The surface of interest is a patch of helices and adjoining loops on a DUF771 domain-containing protein from Listeria booriae, and the binder is a nanobody. All structures and binding effects described here come from computation rather than experiment.

Target sequence, possibly a single domain of the protein: MIEVKIPIPEDFVLIPKEAYEGLMNAQLEGKWWKMSDLKAHTNLSKEVLESKILLRPRFKQVLDVNCGGFVKYPTGKGSHWLFLASEMTKFLNDYFPQIFAEK

Starting nanobody: QVQLVESGGGLVQAGGSLRLSCAASGSISSFFRMGWYRQAPGKERELVAAILTGSGLTYYADSVKGRFTISRDNAKNTVYLQMNSLKPEDTAVYYCAARYYSSLENYWGQGTQVTVSS

Structure prediction before any mutation:
């Protein structure tokens, strides 16, 4: 497993870390993203998101709402991607380096 | 290591109810999903119900929708499966499962037998 750590500046608002995390999570709570939102959040194309994450069987078995996940996969005509933003964000934070390190 | 302890299984008549419990202990801070699978003799283990630990989003297999309810006690790290209107086809070993963000694989309990007589 490859971990990537990014330093965070420490010269900001003095509030407890738990309260800050609660505010950030509340911003995403209950929000469902469309593909356009996921693209904006990740700065990746639909093709890359599909090929590297969404359509890989390993991830589909975890992500698909029909498998107990939090991503609504399109099923055909008029059907669109939907992503539960709070859970998708947590998934990406944990797996982003591994997704792109795999061959 | 995570430890999952199931309880609440048993023998019940069709139309009856049971409540399964699964208490998690150990390295539990990083679960993203807890749930229940079942395995009838000669069949593959199938996901019955799940709950996401962050959002509380629930999932139910089509065969149990409207009859089973999953819930979670955050303080105890315990999930419950309330099973109502039980049918003989619900007979199976029920396994509690937890899934970490880090591995994507389920950690399994030992299983508890549920038998529904006609």
């Amino acid at each position: 497993m490859i971990e990537v750590k990014i330093p965070i500046p420490e010269d900001f608002v003095l509030i407890p870390k738990e309260a800050y995390e609660g505010l950030m999570n509340a911003q995403l709570e209950g929000k469902w993203w469309k593909m356009s939102d996921l693209k904006a959040h990740t700065n990746l194309s639909k093709e890359v998101l599909e090929s590297k994450i969404l359509l890989r069987p390993r991830f589909k078995q975890v992500l698909d709402v029909n498998c107990g996940g939090f991503v609504k996969y399109p099923t055909g005509k008029g059907s669109h991607w939907l992503f539960l933003a709070s859970e998708m964000t947590k998934f990406l934070n944990d797996y982003f380096p591994q997704i792109f390190a795999e061959k | 290591q995570v430890q999952l302890v199931e309880s609440g299984g048993g023998l019940v008549q069709a139309g009856g109810s049971l409540r399964l419990s699964c208490a998690a202990s150990g390295s539990i801070s990083s679960f993203f999903r807890m749930g229940w699978y079942r395995q009838a003799p000669g069949k593959e283990r199938e996901l019955v119900a799940a709950i996401l630990t962050g959002s509380g989003l629930t999932y139910y297999a089509d065969s149990v929708k409207g009859r089973f309810t999953i819930s979670r006690d955050n303080a105890k790290n315990t999930v419950y499966l309330q099973m109502n209107s039980l049918k003989p086809e619900d007979t199976a070993v029920y396994y509690c499962a937890a899934r970490y963000y880090s591995s994507l694989e389920n950690y399994w309990g030992q299983g508890t037998q549920v038998t529904v007589s006609s």

Numbering runs sequentially along each chain rather than following an antibody scheme. Every replacement is made in the nanobody, whose binding loops are CDR1, CDR2 and CDR3. Each design is built on the current lead and compared with it. At first that is the starting nanobody, which has no reliably modelled position on the target.

## Design 1: position 102

What happens when S102G removes a small hydroxyl side chain from CDR3?

Result: The design is predicted to bind worse. Neither version settles convincingly on the target, so contacts cannot explain the difference.

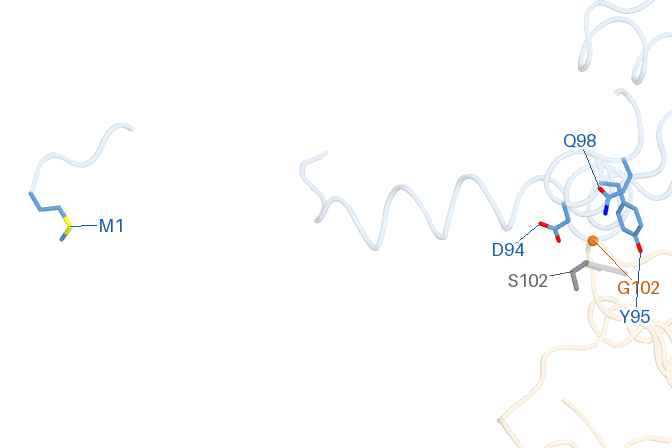
S102G near target Asp94, Tyr95 and Gln98, with the old side chain in gray, the new one in orange and target residues in blue. Each close-up shows one of several predicted models, with close polar atoms joined by dashes; the description keeps to bonds found in a majority of the models.

## Design 2: positions 59, 99 and 101

How does Y59L/R99Q/Y101L fare, trading two aromatic rings and a positive charge across CDR2 and CDR3?

Result: The combination is expected to reduce affinity. Placement stays uncertain, and no single replacement can be blamed.

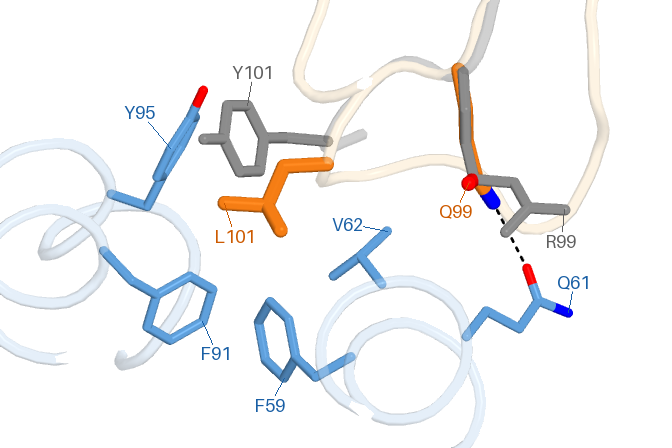
Y101L and R99Q near target Val62, Phe91 and Tyr95, with the old binder overlaid on the new pose.

## Design 3: position 101

What does Y101W, a larger ring system in CDR3, do?

Result: Predicted affinity is about the same, so the starting nanobody remains the current lead. Whereas Tyr101 has no dependable placement, Trp101 rests against target Val62, Leu63, Phe70, Phe91 and Tyr95. These nonpolar neighbours suit an indole ring, but the contacts do not explain the lack of a gain.

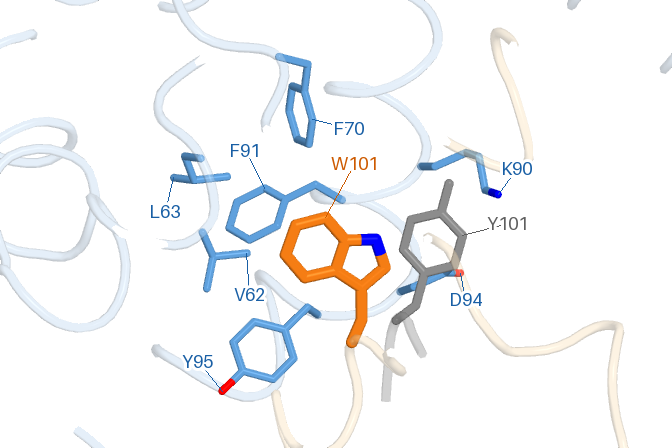
Y101W among target Val62, Leu63, Phe70, Phe91 and Tyr95.

## Design 4: positions 59, 101 and 104

What follows from the smaller side chains of Y59L/Y101H/L104V in CDR2 and CDR3?

Result: This design is predicted to bind worse. No trustworthy interface emerges to show why.

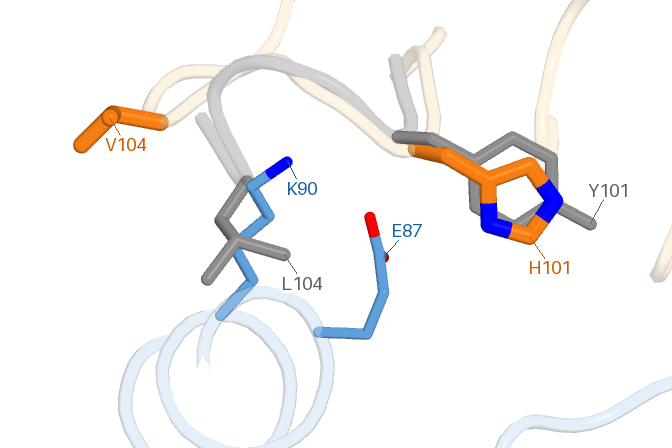
Y101H and L104V with target Glu87 and Lys90, the old binder superimposed on the new pose.

## Design 5: position 54

How does G54D, a negative charge in CDR2, affect binding?

Result: The replacement is expected to reduce affinity. Aspartate also restricts the backbone more than glycine does, but with docking unresolved the cause is unclear.

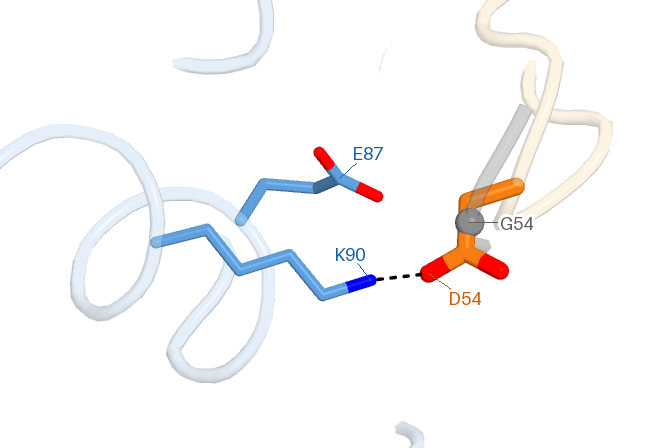
G54D near target Glu87 and Lys90.

## Design 6: positions 33, 52 and 57

What if R33I/L52R/L57N moves a positive charge from CDR1 to CDR2 and adds an amide?

Result: Worse binding is predicted. The nanobody still lacks a clear position, leaving the individual effects unknown.

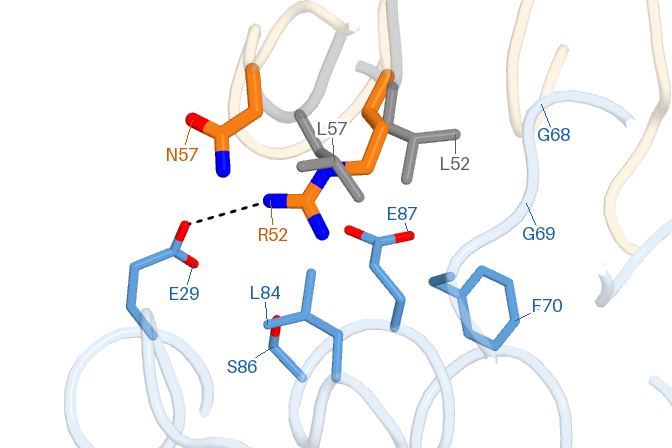
L52R and L57N near target Gly68, Phe70, Leu84 and Glu87.

## Design 7: positions 54 and 102

What comes of G54S/S102Y, with a hydroxyl in CDR2 and an aromatic ring in CDR3?

Result: The pair is expected to reduce affinity. There are no dependable contacts to interpret.

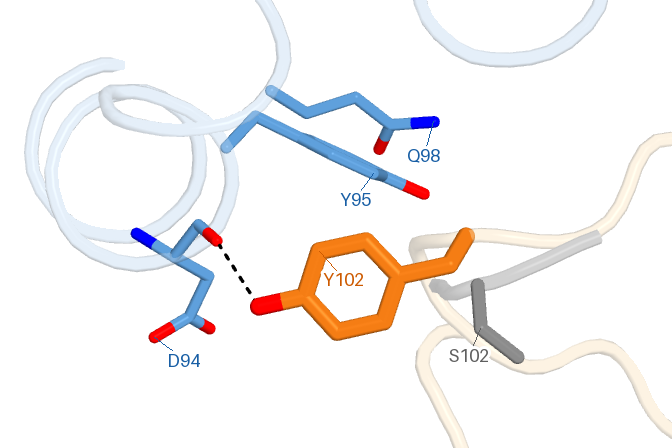
S102Y near target Asp94, Tyr95 and Gln98, with the old binder overlaid on the new pose.

## Design 8: positions 33 and 55

How does R33E/S55N perform, reversing a CDR1 charge and adding a CDR2 amide?

Result: It is predicted to bind worse. How it meets the target remains uncertain.

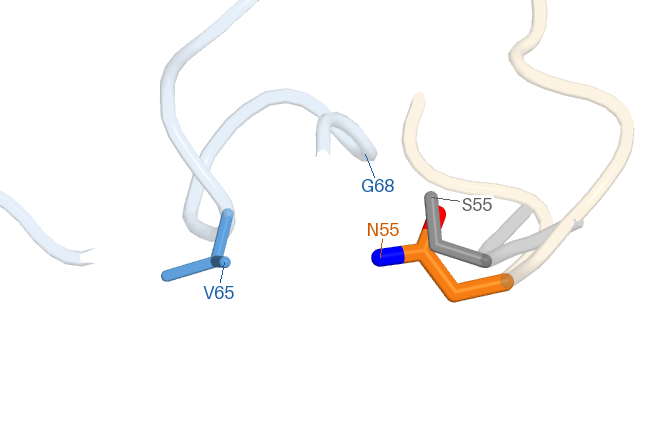
S55N near target Val65 and Gly68, with the old binder superimposed on the new pose.

## Design 9: position 55

What is the effect of S55K, a long, positive side chain in CDR2?

Result: Lysine here is expected to reduce affinity. The model is too uncertain to separate charge from size.

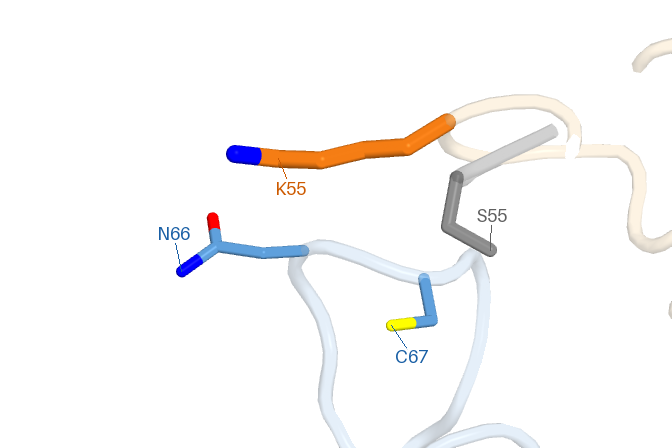
S55K near target Asn66 and Cys67, with the old binder overlaid on the new pose.

## Design 10: positions 33 and 102

What happens when R33N/S102N puts amides in CDR1 and CDR3?

Result: The prediction is for worse binding, again without a settled interface. None of the replacements so far is carried forward.

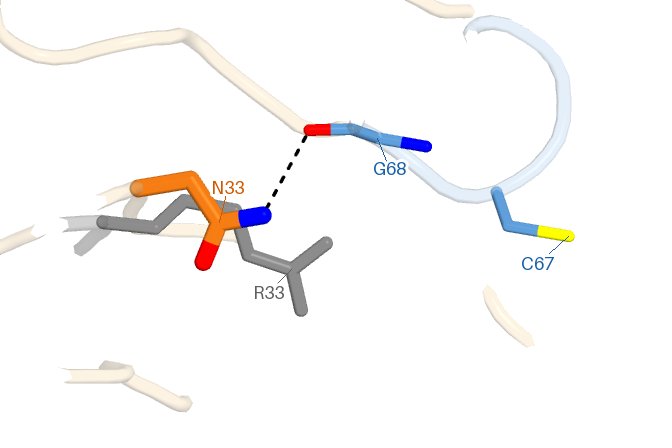
R33N near target Cys67 and Gly68.

## Design 11: position 32

What does F32M do, exchanging a rigid CDR1 ring for a flexible chain?

Result: It is expected to enhance affinity and becomes the current lead. The nanobody now takes up a defined position, with Met32 against target Val62 and Phe70. Methionine is still nonpolar, and its flexibility may let it fit this surface more easily than phenylalanine.

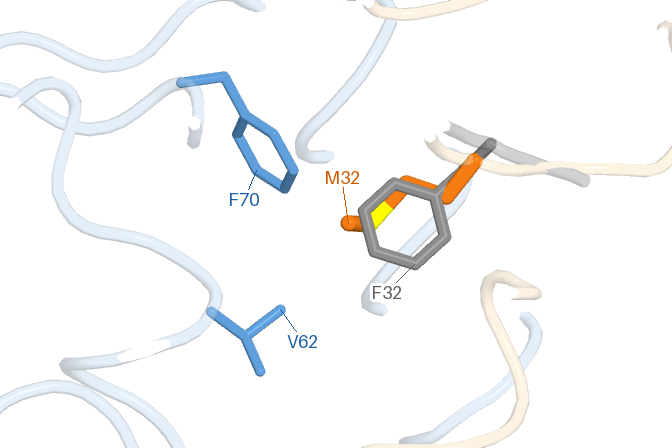
F32M beside target Val62 and Phe70.

## Design 12: position 102

How does S102I, a branched nonpolar side chain in CDR3, compare?

Result: The design is predicted to bind worse and is set aside. Ser102 only grazes target Asp94, Tyr95 and Gln98, yet with isoleucine the defined placement disappears. There may be little room for bulk here.

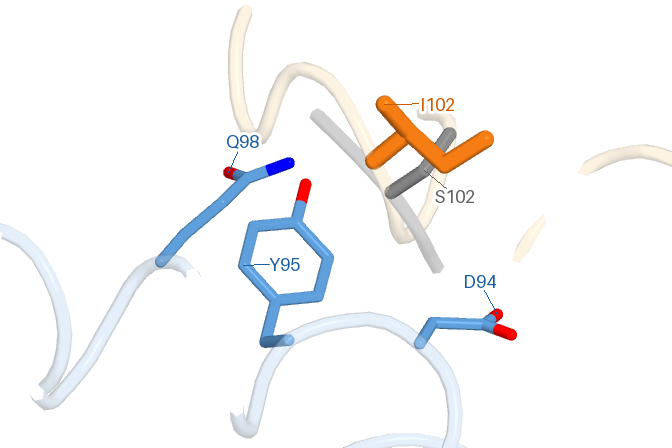
S102I near target Asp94, Tyr95 and Gln98.

## Design 13: positions 54 and 101

What does G54R/Y101W bring, with a positive charge in CDR2 and a larger ring in CDR3?

Result: The pair is predicted to bind better and joins Met32 in the current lead. Gly54 only brushes target Glu87 and Lys90, whereas Arg54 forms a salt bridge with Glu87 and lies along Lys90. Trp101 gives up the tyrosine's hydrogen bond to target Glu87 and contact with Asp94, keeps its packing against Lys90 and Phe91, and adds a backbone hydrogen bond to Tyr95.

Binder Leu57 also gains contact with target Phe70, while binder Leu104 leaves target Arg58. The salt bridge plausibly helps, but Y101W was tried alone only without Met32, so the credit cannot be divided.

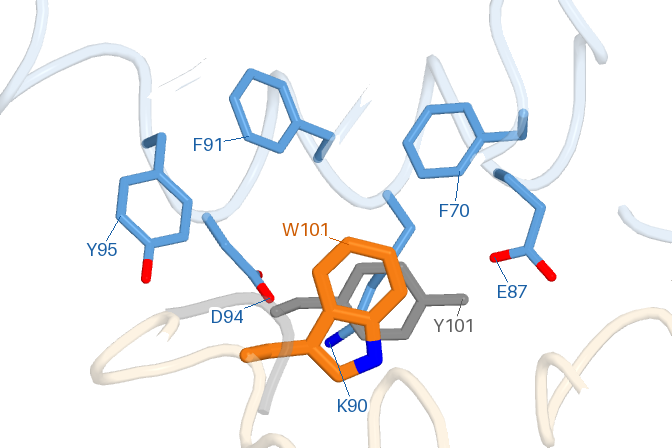
Y101W near target Glu87, Lys90, Phe91, Asp94 and Tyr95.

## Design 14: positions 52, 99 and 102

How does L52H/R99L/S102G fare, adding a polar ring to CDR2 while removing a charge and a hydroxyl from CDR3?

Result: Together they are expected to enhance affinity, and all are carried forward. Leu52 rests on target Phe70 and Glu87, whereas His52 hydrogen-bonds to the target's Gly68 backbone and sits against Gly69. Leu99 keeps arginine's contact with target Val62, a natural partner for an uncharged chain. Gly102 retains the backbone hydrogen bond to target Tyr95 and adds one to Gln98.

Elsewhere, binder Met32 reaches target Tyr95 and binder Arg33 bonds to the Gly68 backbone. Binder Leu57 loses target Trp32 and Leu84, Trp101 loses its backbone bond, and Arg54 comes near the like charge of target Lys90. Since S102G alone was predicted to bind worse in Design 1, either it depends on context or its companions outweigh it.

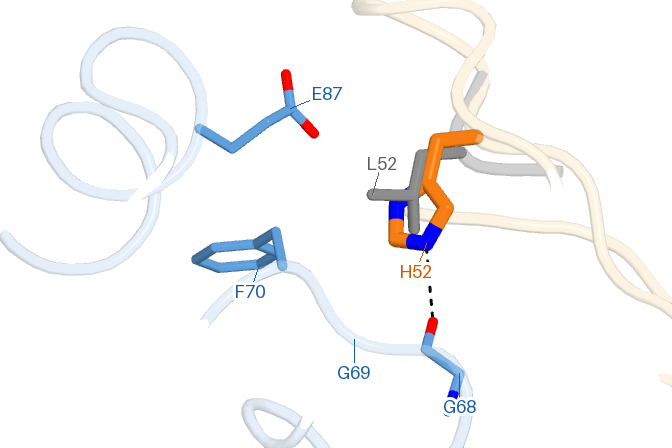
L52H near target Gly68, Gly69, Phe70 and Glu87.

## Design 15: position 31

What follows when F31I swaps a CDR1 ring for a branched chain?

Result: Better binding is predicted, making this the current lead. Neither side chain steadily touches the target, so the effect is probably indirect, perhaps through loop shape. Binder Arg33 exchanges a hydrogen bond to the target's Cys67 backbone for one to the Val62 backbone. The binder's framework Leu47 now meets target Cys67, and His52 reaches target Phe70.

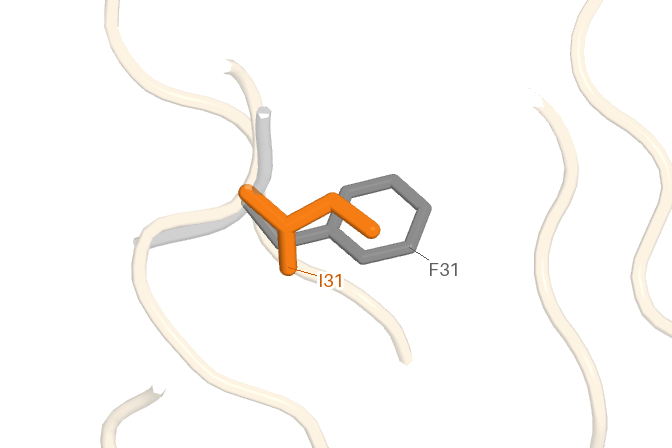
F31I, with no target residue close enough to be drawn.

## Design 16: positions 54, 57 and 100

What does R54N/L57V/Y100W do, shortening two CDR2 side chains and enlarging one in CDR3?

Result: The design is predicted to bind far worse and is dropped. Arg54 has a salt bridge with target Glu87, a hydrogen bond to the Ser86 backbone and packing against Lys90; Asn54 merely skims Ser86 and Glu87. Val57 contacts target Leu84 instead of Phe70, while Trp100 keeps the backbone hydrogen bond to target Tyr95. Losing arginine's reach and charge is a likely contributor, though it is not tested alone.

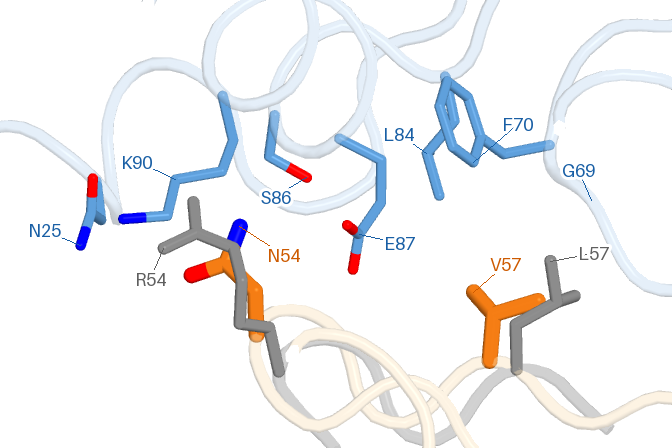
R54N and L57V near target Phe70, Leu84, Ser86, Glu87 and Lys90.

## Design 17: position 59

What happens when Y59G removes a CDR2 ring?

Result: The replacement is expected to reduce affinity and is not kept. Tyr59 covers target Asn66 and Gly68, whereas glycine only just reaches Val65. Binder Ser55 also loses its hydrogen bonds to target Glu87, suggesting that the ring helps position CDR2.

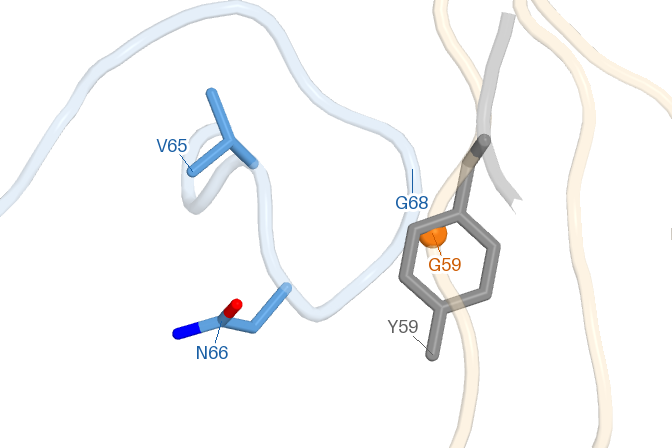
Y59G near target Val65, Asn66 and Gly68.

## Design 18: position 102

How does G102Y, an aromatic ring in place of a CDR3 glycine, perform?

Result: It is expected to reduce affinity sharply, and the current lead stands. Tyr102 keeps the backbone hydrogen bond to target Tyr95 but loses the one to Gln98. Binder Met32 leaves target Val62 and Tyr95, and binder Arg33 shifts its bond from the Val62 backbone back to that of Cys67. Binder Trp101 gains a backbone bond to Tyr95 and Leu104 meets Val62, apparently without compensating. As with isoleucine, bulk may disturb the fit.

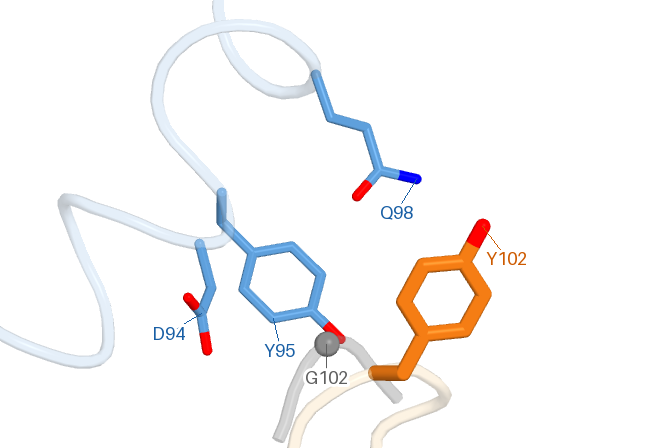
G102Y near target Asp94, Tyr95 and Gln98.

## What the target wants

The best overall is Design 15, carrying F31I/F32M/L52H/G54R/R99L/Y101W/S102G. It is predicted to bind far better than the starting nanobody, with a confidently modelled interface.

Final sequence: QVQLVESGGGLVQAGGSLRLSCAASGSISSIMRMGWYRQAPGKERELVAAIHTRSGLTYYADSVKGRFTISRDNAKNTVYLQMNSLKPEDTAVYYCAALYWGSLENYWGQGTQVTVSS

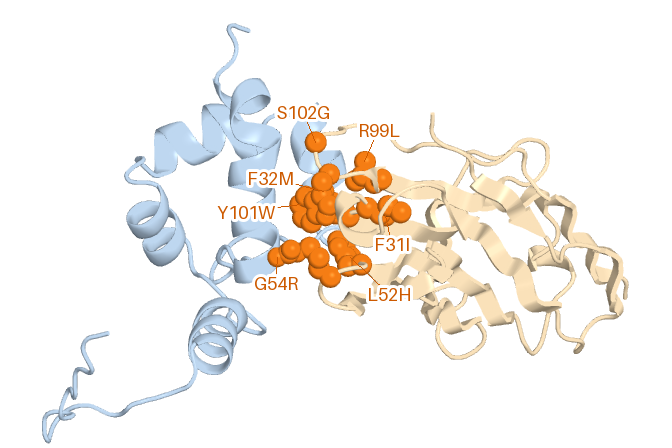
The whole final complex, with the target in pale blue, the binder in pale orange and side chains that differ from the start as orange spheres.

The predictions favor nonpolar side chains against the target's helices: binder Met32 on Val62 and Tyr95, Leu99 on Val62, Trp101 on Phe91 and Lys90, and Leu104 on Arg58, Phe59 and Tyr95. The backbone of binder Tyr100, Gly102 and Ser103 hydrogen-bonds to target Tyr95, and that of Gly102 also to Gln98.

Exposed target backbone appears to suit hydrogen-bond donors, with binder Arg33 reaching Gln61, Val62 and Gly68, and His52 reaching Gly68. Binder Leu47, Leu57 and Tyr59 cover the loop from target Asn66 to Phe70. At target Glu87, the favored design offers a long, positive Arg54 beside a small, polar Ser55. Away from the interface, isoleucine is preferred to phenylalanine at binder position 31.

The predictions argue against bulk at binder position 102, removal of the Tyr59 ring, aspartate at 54 and lysine at 55. Every design that replaces Arg33 or Arg54 is also predicted to bind worse, although those replacements always come with others.